# Editing a nanobody against a putative pterin-4-alpha-carbinolamine dehydratase

The target is a putative pterin-4-alpha-carbinolamine dehydratase from Micromonosporaceae, possibly one domain of a larger protein. Its site consists of two helical stretches and the loops beside them.

Target sequence: MGVVWKRGQRHDYLSEAFSQLPGWMRDGDGIKRTLQLDDAQHTVLTERITVAADALGVRPHIRRLDGRTQIKVCCGSESALTPSEVGLAARIEAIYSQITR

The binder is a 117-residue nanobody, numbered sequentially rather than by an antibody scheme.

Starting design: QVQLAESGGGLVQPGGSLRLSCSASGGISDFYGVGWYRQAPGKQRELVASIIDIGVVITNYADSVKGRFTISRDNVEKRVYLEMNNLKPEDTAVYYCNAQNDDDDYWGQGTQVTVSS

Predicted starting complex, target first:
Amino acid sequence: MGVVWKRGQRHDYLSEAFSQLPGWMRDGDGIKRTLQLDDAQHTVLTERITVAADALGVRPHIRRLDGRTQIKVCCGSESALTPSEVGLAARIEAIYSQITR
Amino acid sequence: QVQLAESGGGLVQPGGSLRLSCSASGGISDFYGVGWYRQAPGKQRELVASIIDIGVVITNYADSVKGRFTISRDNVEKRVYLEMNNLKPEDTAVYYCNAQNDDDDYWGQGTQVTVSS
């Protein structure tokens, strides 16, 4: 006899995907990441993030503070992640890996 | 109405391999998240593997199947596969496909996998 599950008792795939992105955290109505980058790396990262974000229709907020680059992605509600938020975070991790290789 | 269909189950000896397939009547490509679950008699259903396609592909596996199972998505054939290698008796279960988008959550009827000598 198989088990029948009701709607609303589902594993949240986006939350699971997000949990597998190192260094990303929930922050109010969005998600955030802080990276250790020099000024040249920050400039390159910012340019590439802007291109990726435009393609995904999301609005990242990027700050340079005390030698760190802070990125916040804020296009979902406080109660739910969106595919575009998690997608951009994953893309940023790929860019970061390429820049710091 | 979307309906999911699993196939590829069967009886196999320990160490053997099977490939499960999941398809949707409207096309599996319409869903950003797809997961394989399994349930053995008397046990709770557990996530085996998931694949999320949101411009990048993110996969996740249960620890008990890492290195042996591979989930993949074929957008041309509009199917999601679970390749199961080095099968063990403890993998015996009914395997279910689940597909999700923002508001919808769909399950198949299940396919039996039996690993027995």
């Amino acid at each position: 006899m198989g088990v029948v599950w009701k709607r609303g008792q589902r594993h949240d795939y986006l939350s699971e995907a997000f949990s597998q992105l190192p260094g990303w955290m929930r922050d109010g109505d969005g998600i955030k990441r802080t990276l250790q980058l020099d000024d040249a790396q920050h400039t390159v990262l910012t340019e590439r993030i802007t291109v990726a974000a435009d393609a995904l229709g999301v609005r990242p907020h990027i700050r340079r503070l005390d030698g760190r680059t802070q990125i916040k992605v804020c296009c979902g509600s406080e109660s739910a992640l969106t595919p575009s938020e998690v997608g951009l975070a994953a893309r940023i991790e790929a860019i970061y890996s390429q820049i710091t290789r | 109405q979307v309906q999911l269909a699993e196939s590829g189950g069967g009886l196999v000896q320990p160490g053997g391999s099977l490939r499960l397939s999941c398809s949707a009547s409207g096309g599996i490509s319409d869903f950003y998240g797809v997961g394989w679950y399994r349930q053995a008699p008397g046990k709770q259903r557990e996530l085996v593997a998931s694949i999320i396609d949101i411009g990048v592909v993110i996969t996740n596996y249960a620890d008990s199947v890492k290195g042996r199972f591979t989930i993949s998505r074929d957008n041309v054939e509009k199917r999601v596969y679970l390749e199961m290698n080095n099968l063990k008796p403890e993998d015996t279960a009914v395997y279910y496909c689940n597909a999700q988008n923002d508001d919808d959550d769909y399950w198949g009827q299940g396919t039996q996998v039996t690993v027995s000598s």

At the outset, all three CDRs and part of the framework gather around the target's Tyr13. CDR2 also reaches the target helix running from Pro83 past Ala90, and the framework touches the target's Trp5. Every structure and effect described here is computed, not measured.

## Trial 1: G33S

G33S is predicted to weaken binding greatly. Gly33 in CDR1 only grazes the target's Tyr13, and with serine there the binder cannot be placed reliably. A hydroxyl may be hard to satisfy beside that ring, but there are no contacts to confirm this. The starting design remains the current lead.

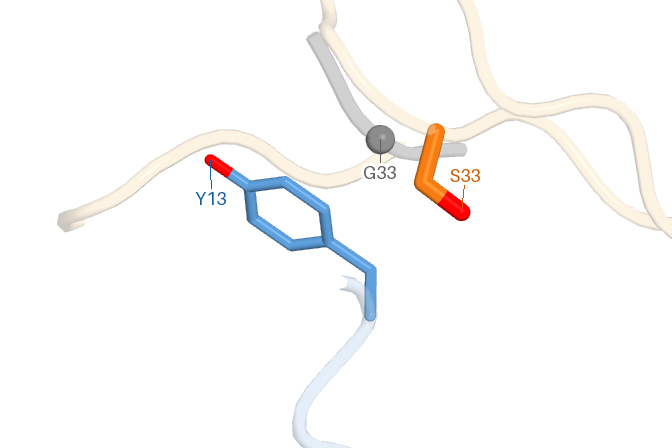
G33S beside the target's Tyr13, with the old side chain in gray, the new one in orange and target residues in blue. These views use one predicted model apiece and draw its polar contacts as dashes; the discussion ignores those that don't recur across predictions.

## Trial 2: G33A and I54V

G33A with I54V leaves the predicted hold on the target tighter. Ala33 rests against the target's Tyr13, where a methyl plausibly suits the ring better than serine's polar tip. Val54 in CDR2 keeps the target's Pro83, Val86 and Gly87 but lets go of Leu14, while the binder's Gln100 gains contact with Arg10. Neither edit can be credited alone, and both pass into the current lead.

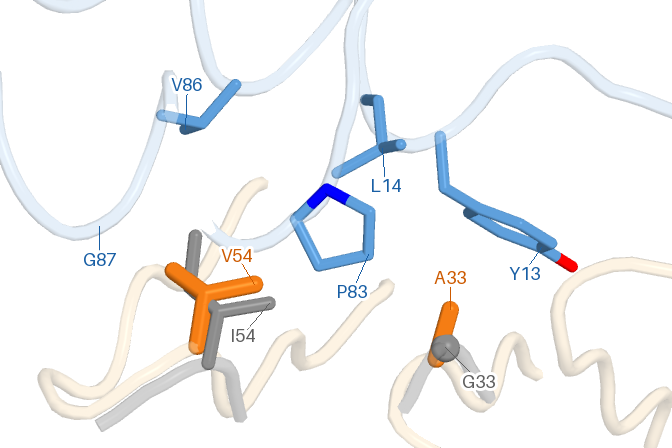
I54V and G33A with the target's Tyr13, Leu14, Pro83, Val86 and Gly87.

## Trial 3: Y32G

Predicted binding drops with Y32G. Tyr32 in CDR1 covers the target's Leu14 and Pro83, whereas glycine merely brushes Pro83. Ala33 now meets that proline, but the binder loses the hydrogen bonds from Tyr37 to the target's Tyr13 and from Gln100 to the His11 backbone. The ring probably both buries nonpolar surface and steadies the binder, and the current lead keeps it.

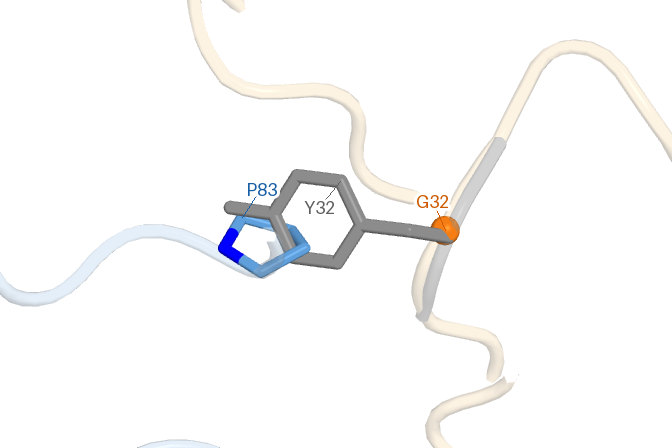
Y32G near the target's Pro83, with the old binder laid onto the new pose.

## Trial 4: D103G

D103G comes out as roughly affinity-neutral in the prediction. Asp103 in CDR3 only skims the target's Arg7 and Arg10, and glycine still skims Arg10. The acid forms no salt bridge, which may be why removing it costs so little. The current lead stands.

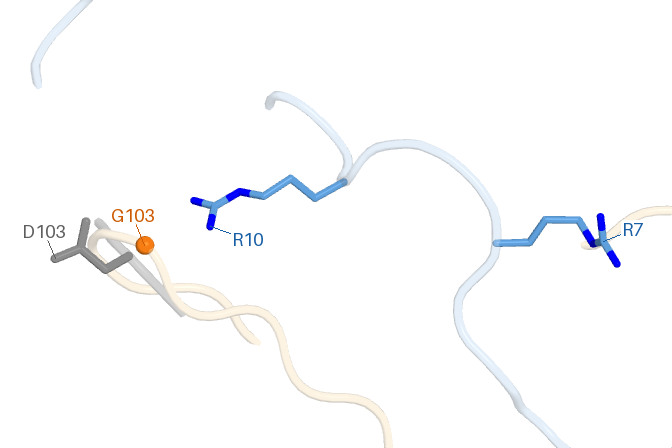
D103G near the target's Arg7 and Arg10.

## Trial 5: N98K and N101Q

Under N98K and N101Q, computed affinity goes down sharply. In CDR3, Asn98 hydrogen-bonds to the target's Tyr13, and Asn101 makes a backbone-mediated bond with Arg10. The variant has no dependable binding mode. A long, charged lysine seems a poor substitute for a compact amide beside Tyr13, though the edits cannot be separated. Both are dropped.

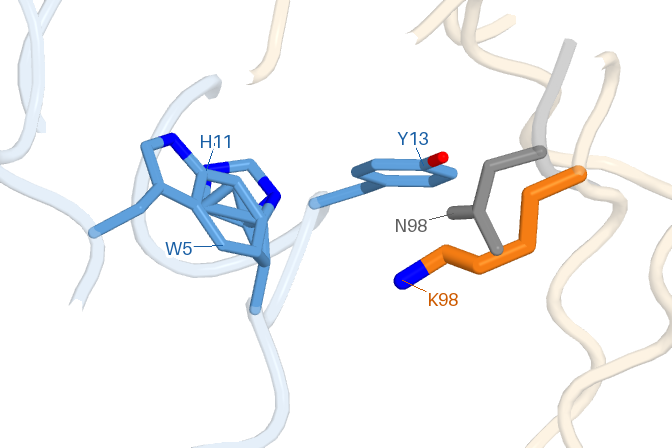
N98K with the target's Trp5, His11 and Tyr13.

## Trial 6: N98V and D104I

The N98V and D104I variant is predicted to lose a great deal of affinity. Valine cannot reproduce Asn98's hydrogen bond and hardly reaches the target's Tyr13. Ile104 finds the target's Val4, and the binder's Asp105 gains a salt bridge to Arg10, yet these do not compensate. Suspicion falls on losing Asn98, though again it is not changed alone. Neither edit is kept.

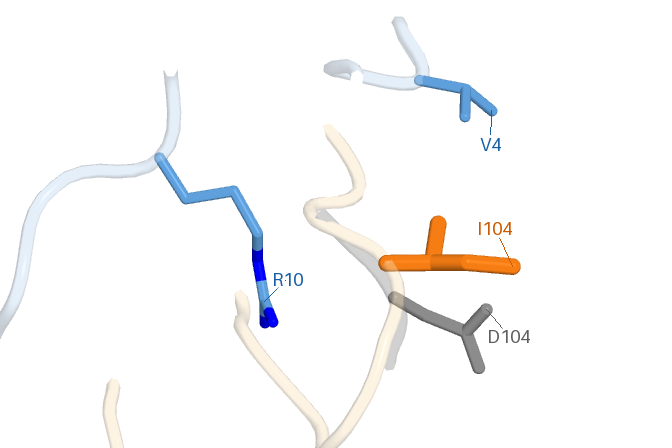
D104I with the target's Val4 and Arg10.

## Trial 7: I52E and D104N

I52E with D104N severely weakens modelled binding. Ile52 in CDR2 lies across the target's Tyr13 and Ala17, while Asp104 is only marginally in touch with Arg10. No trustworthy complex emerges for the variant. Burying a carboxylate against that nonpolar patch is the likelier problem, and the current lead is unchanged.

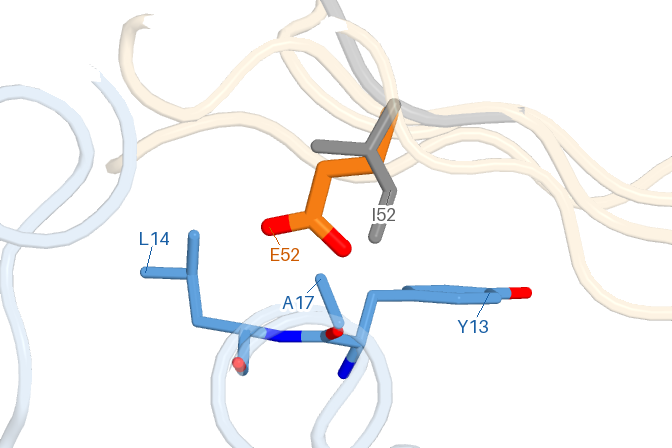
I52E with the target's Tyr13, Leu14 and Ala17, the variant laid onto the earlier design's pose.

## Trial 8: V54L

V54L leaves the predicted hold about as it was. Leucine keeps valine's contacts with the target's Pro83, Val86 and Gly87 and recovers Leu14, while the binder's Ile58 picks up Gln20. This patch apparently accepts either aliphatic side chain without rewarding the extra reach. Val54 stays.

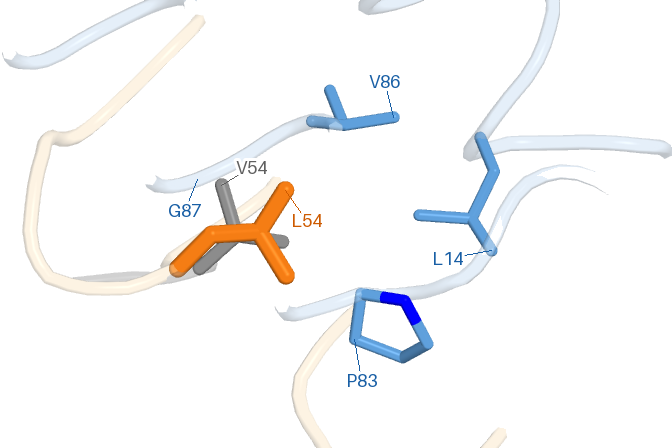
V54L with the target's Leu14, Pro83, Val86 and Gly87.

## Trial 9: I52G and V54H

Given I52G and V54H, computed binding drops steeply. Glycine removes the side chain covering the target's Tyr13 and Ala17, and histidine brings a polar ring to the position facing Pro83, Val86 and Gly87. The binder's placement becomes uncertain. Either edit could undermine CDR2's hydrophobic face, and both are discarded.

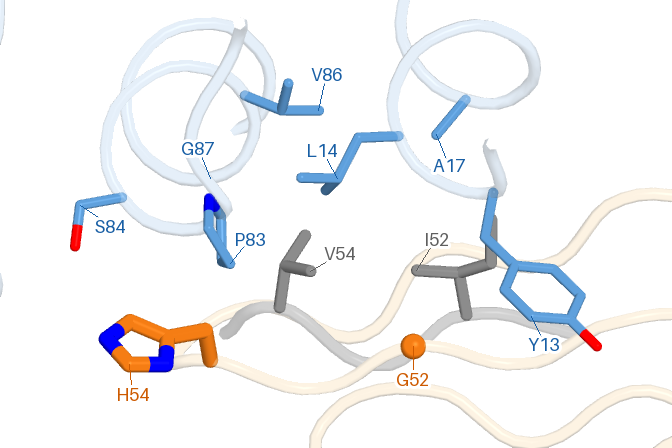
V54H and I52G with target residues including Tyr13, Ala17, Pro83, Val86 and Gly87.

## Trial 10: Y32T and V34T

The prediction marks Y32T with V34T as strongly affinity-reducing. Thr32 makes no lasting target contact, giving up tyrosine's cover of Leu14 and Pro83. Thr34, like valine, stays at the fringe of the target's Tyr13. A new hydrogen bond from the binder's Asn60 to Gln20 does not rescue the pair. The Y32G result points toward the missing ring, although Thr34 may contribute. Neither edit goes forward.

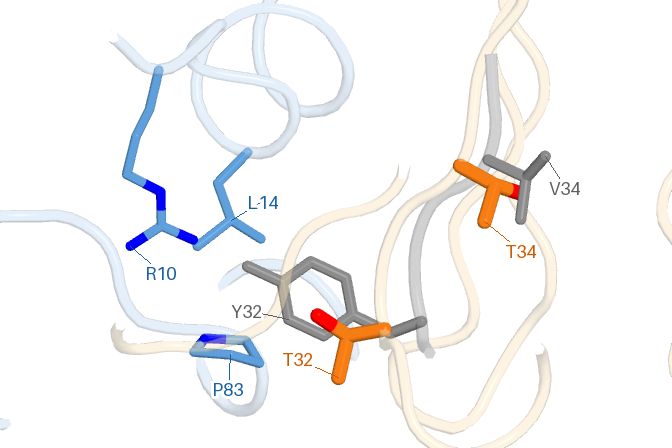
Y32T and V34T with the target's Arg10, Leu14 and Pro83.

## Trial 11: I58F

Under I58F, predicted affinity goes up substantially. Ile58 in CDR2 contacts the target's Ala17, whereas phenylalanine extends to Gln20, Leu21 and Ala90 as well, spanning both helices. The broad ring probably fills a largely nonpolar space that isoleucine leaves open. The binder's Asp103 also gains a backbone-mediated hydrogen bond with Arg10. Phe58 joins the current lead.

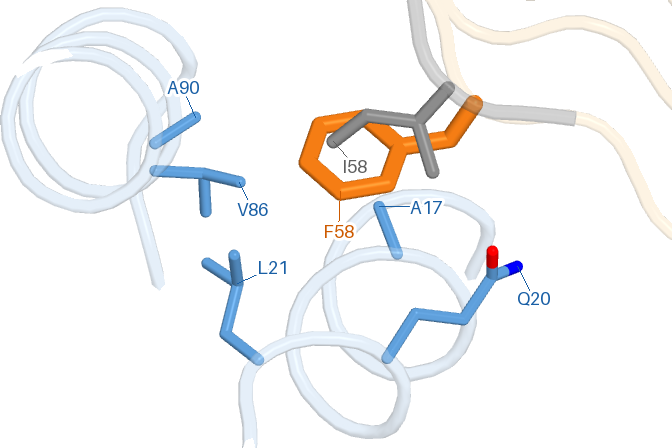
I58F with the target's Ala17, Gln20, Leu21, Val86 and Ala90.

## Trial 12: S50D

The S50D variant roughly keeps its computed affinity. Ser50 in CDR2 sits against the target's Tyr13 and hydrogen-bonds to Glu16. Aspartate retains the Tyr13 contact but puts a like charge near Glu16, and Gly35's backbone bond to Tyr13 disappears. New contacts from the binder's Asp102 to Pro83 and Trp107 to Trp5 may offset this, but the tolerance is not fully explained. Ser50 stays.

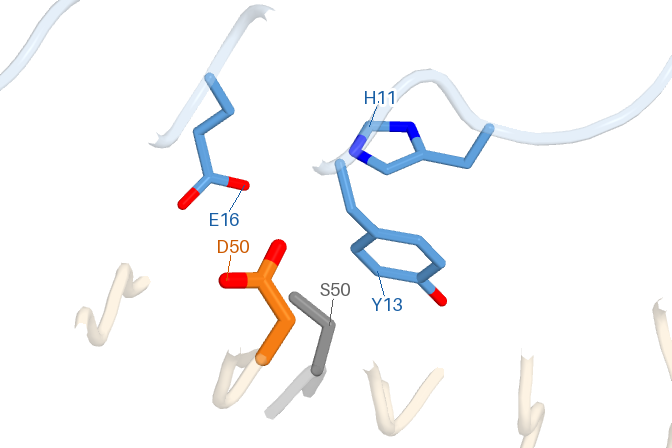
S50D with the target's His11, Tyr13 and Glu16.

## Trial 13: G35W

G35W is expected to weaken binding drastically. Gly35 in CDR1 uses its backbone to hydrogen-bond to the target's Tyr13. Tryptophan contacts His11, Tyr13 and Glu16, but that bond is lost, along with the Tyr13 bond from the binder's Tyr37 and the contact from Ser50. The indole seems to crowd the space Tyr13 needs, and the current lead keeps glycine.

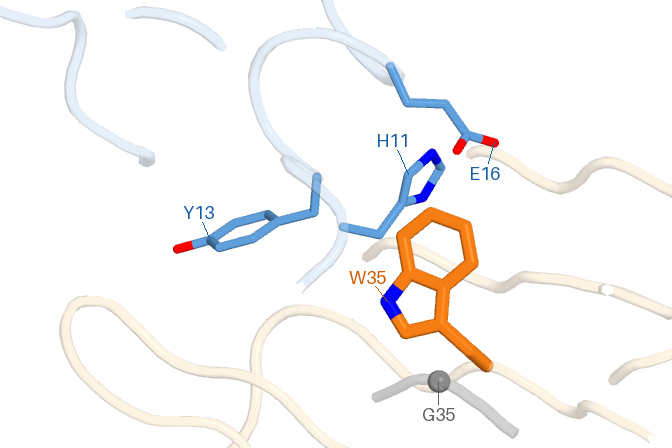
G35W with the target's His11, Tyr13 and Glu16.

## Trial 14: V34D

V34D leaves the modelled hold essentially unchanged. Valine and aspartate alike scarcely reach the target's Tyr13, so this side chain probably matters little to the interface. That makes Y32T the more plausible cause of the loss in trial 10. Val34 is retained.

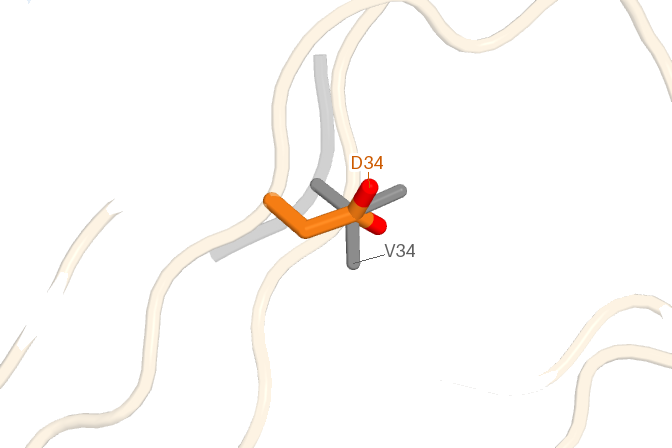
V34D, with no target residue close enough to be drawn.

## Trial 15: S50K

With S50K, predicted binding drops heavily. Lysine replaces serine's hydrogen bond to the target's Glu16 with a salt bridge, but loses contact with Tyr13. The binder shifts, and its Gly35 and Tyr37 both lose their hydrogen bonds to Tyr13. Since the shorter aspartate is tolerated despite its charge, lysine's length looks like the trouble. The edit is set aside.

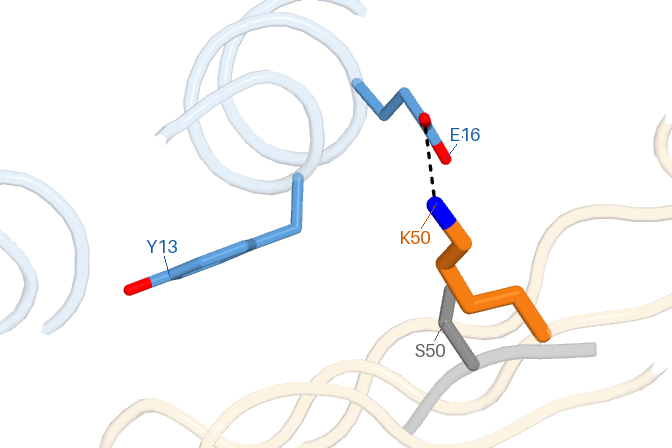
S50K with the target's Tyr13 and Glu16.

## Trial 16: V34L and Q100N

V34L with Q100N is computed to be affinity-reducing. Leu34 remains peripheral, as valine is. Gln100 in CDR3 lies against the target's Arg10 and Tyr13 and hydrogen-bonds to Arg10 and the His11 backbone, while asparagine keeps only the Tyr13 contact. Given that position 34 tolerates aspartate, the shortened amide is the likelier cause. The current lead takes neither edit.

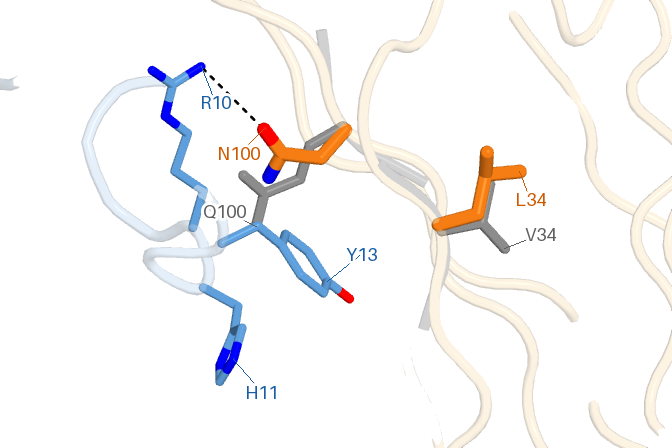
Q100N and V34L with the target's Arg10, His11 and Tyr13, the old binder laid onto the new pose.

## Trial 17: D103E

Under D103E, predicted affinity holds about steady. Asp103's backbone-mediated hydrogen bond with the target's Arg10 gives way to a glancing contact. Together with D103G, this suggests that little depends on this side chain. Asp103 stays.

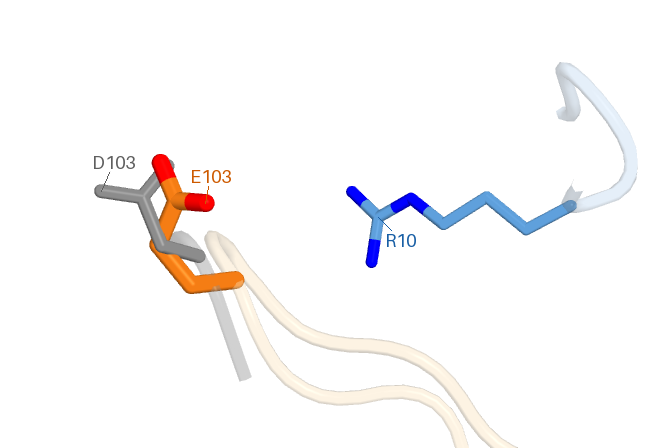
D103E beside the target's Arg10.

## The best design and what the target favors

The best design is the one from trial 11, carrying G33A, I54V and I58F. Its modelled interface is confident, and it is predicted to bind far better than the starting design.

Final design: QVQLAESGGGLVQPGGSLRLSCSASGGISDFYAVGWYRQAPGKQRELVASIIDVGVVFTNYADSVKGRFTISRDNVEKRVYLEMNNLKPEDTAVYYCNAQNDDDDYWGQGTQVTVSS

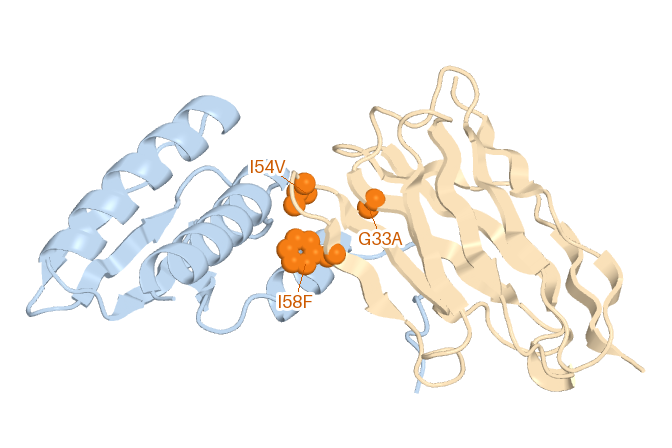
The whole final complex, with the target in pale blue, the binder in pale orange and side chains that differ from the start as orange spheres.

The predictions favor a close fit around the target's Tyr13. The binder supplies hydrogen bonds from the Gly35 backbone, Tyr37 and Asn98, with Ala33, a short residue at 50 and Ile52 lining the ring. Along the helices, they favor nonpolar cover: Tyr32 over the target's Leu14 and Pro83, valine or leucine at 54, and above all Phe58 reaching Ala17, Gln20, Leu21 and Ala90. At the loop, glutamine at binder position 100 appears to have the right length for Arg10 and the His11 backbone, while positions 34 and 103 look permissive.

They disfavor serine at 33, bulk at 35, lysine at 50 and removal of the ring at 32. Replacing Ile52 or Asn98 also looks risky, though each is changed only alongside another residue. Added contacts, even a salt bridge, are not predicted to pay when they cost the hydrogen bonds around the target's Tyr13.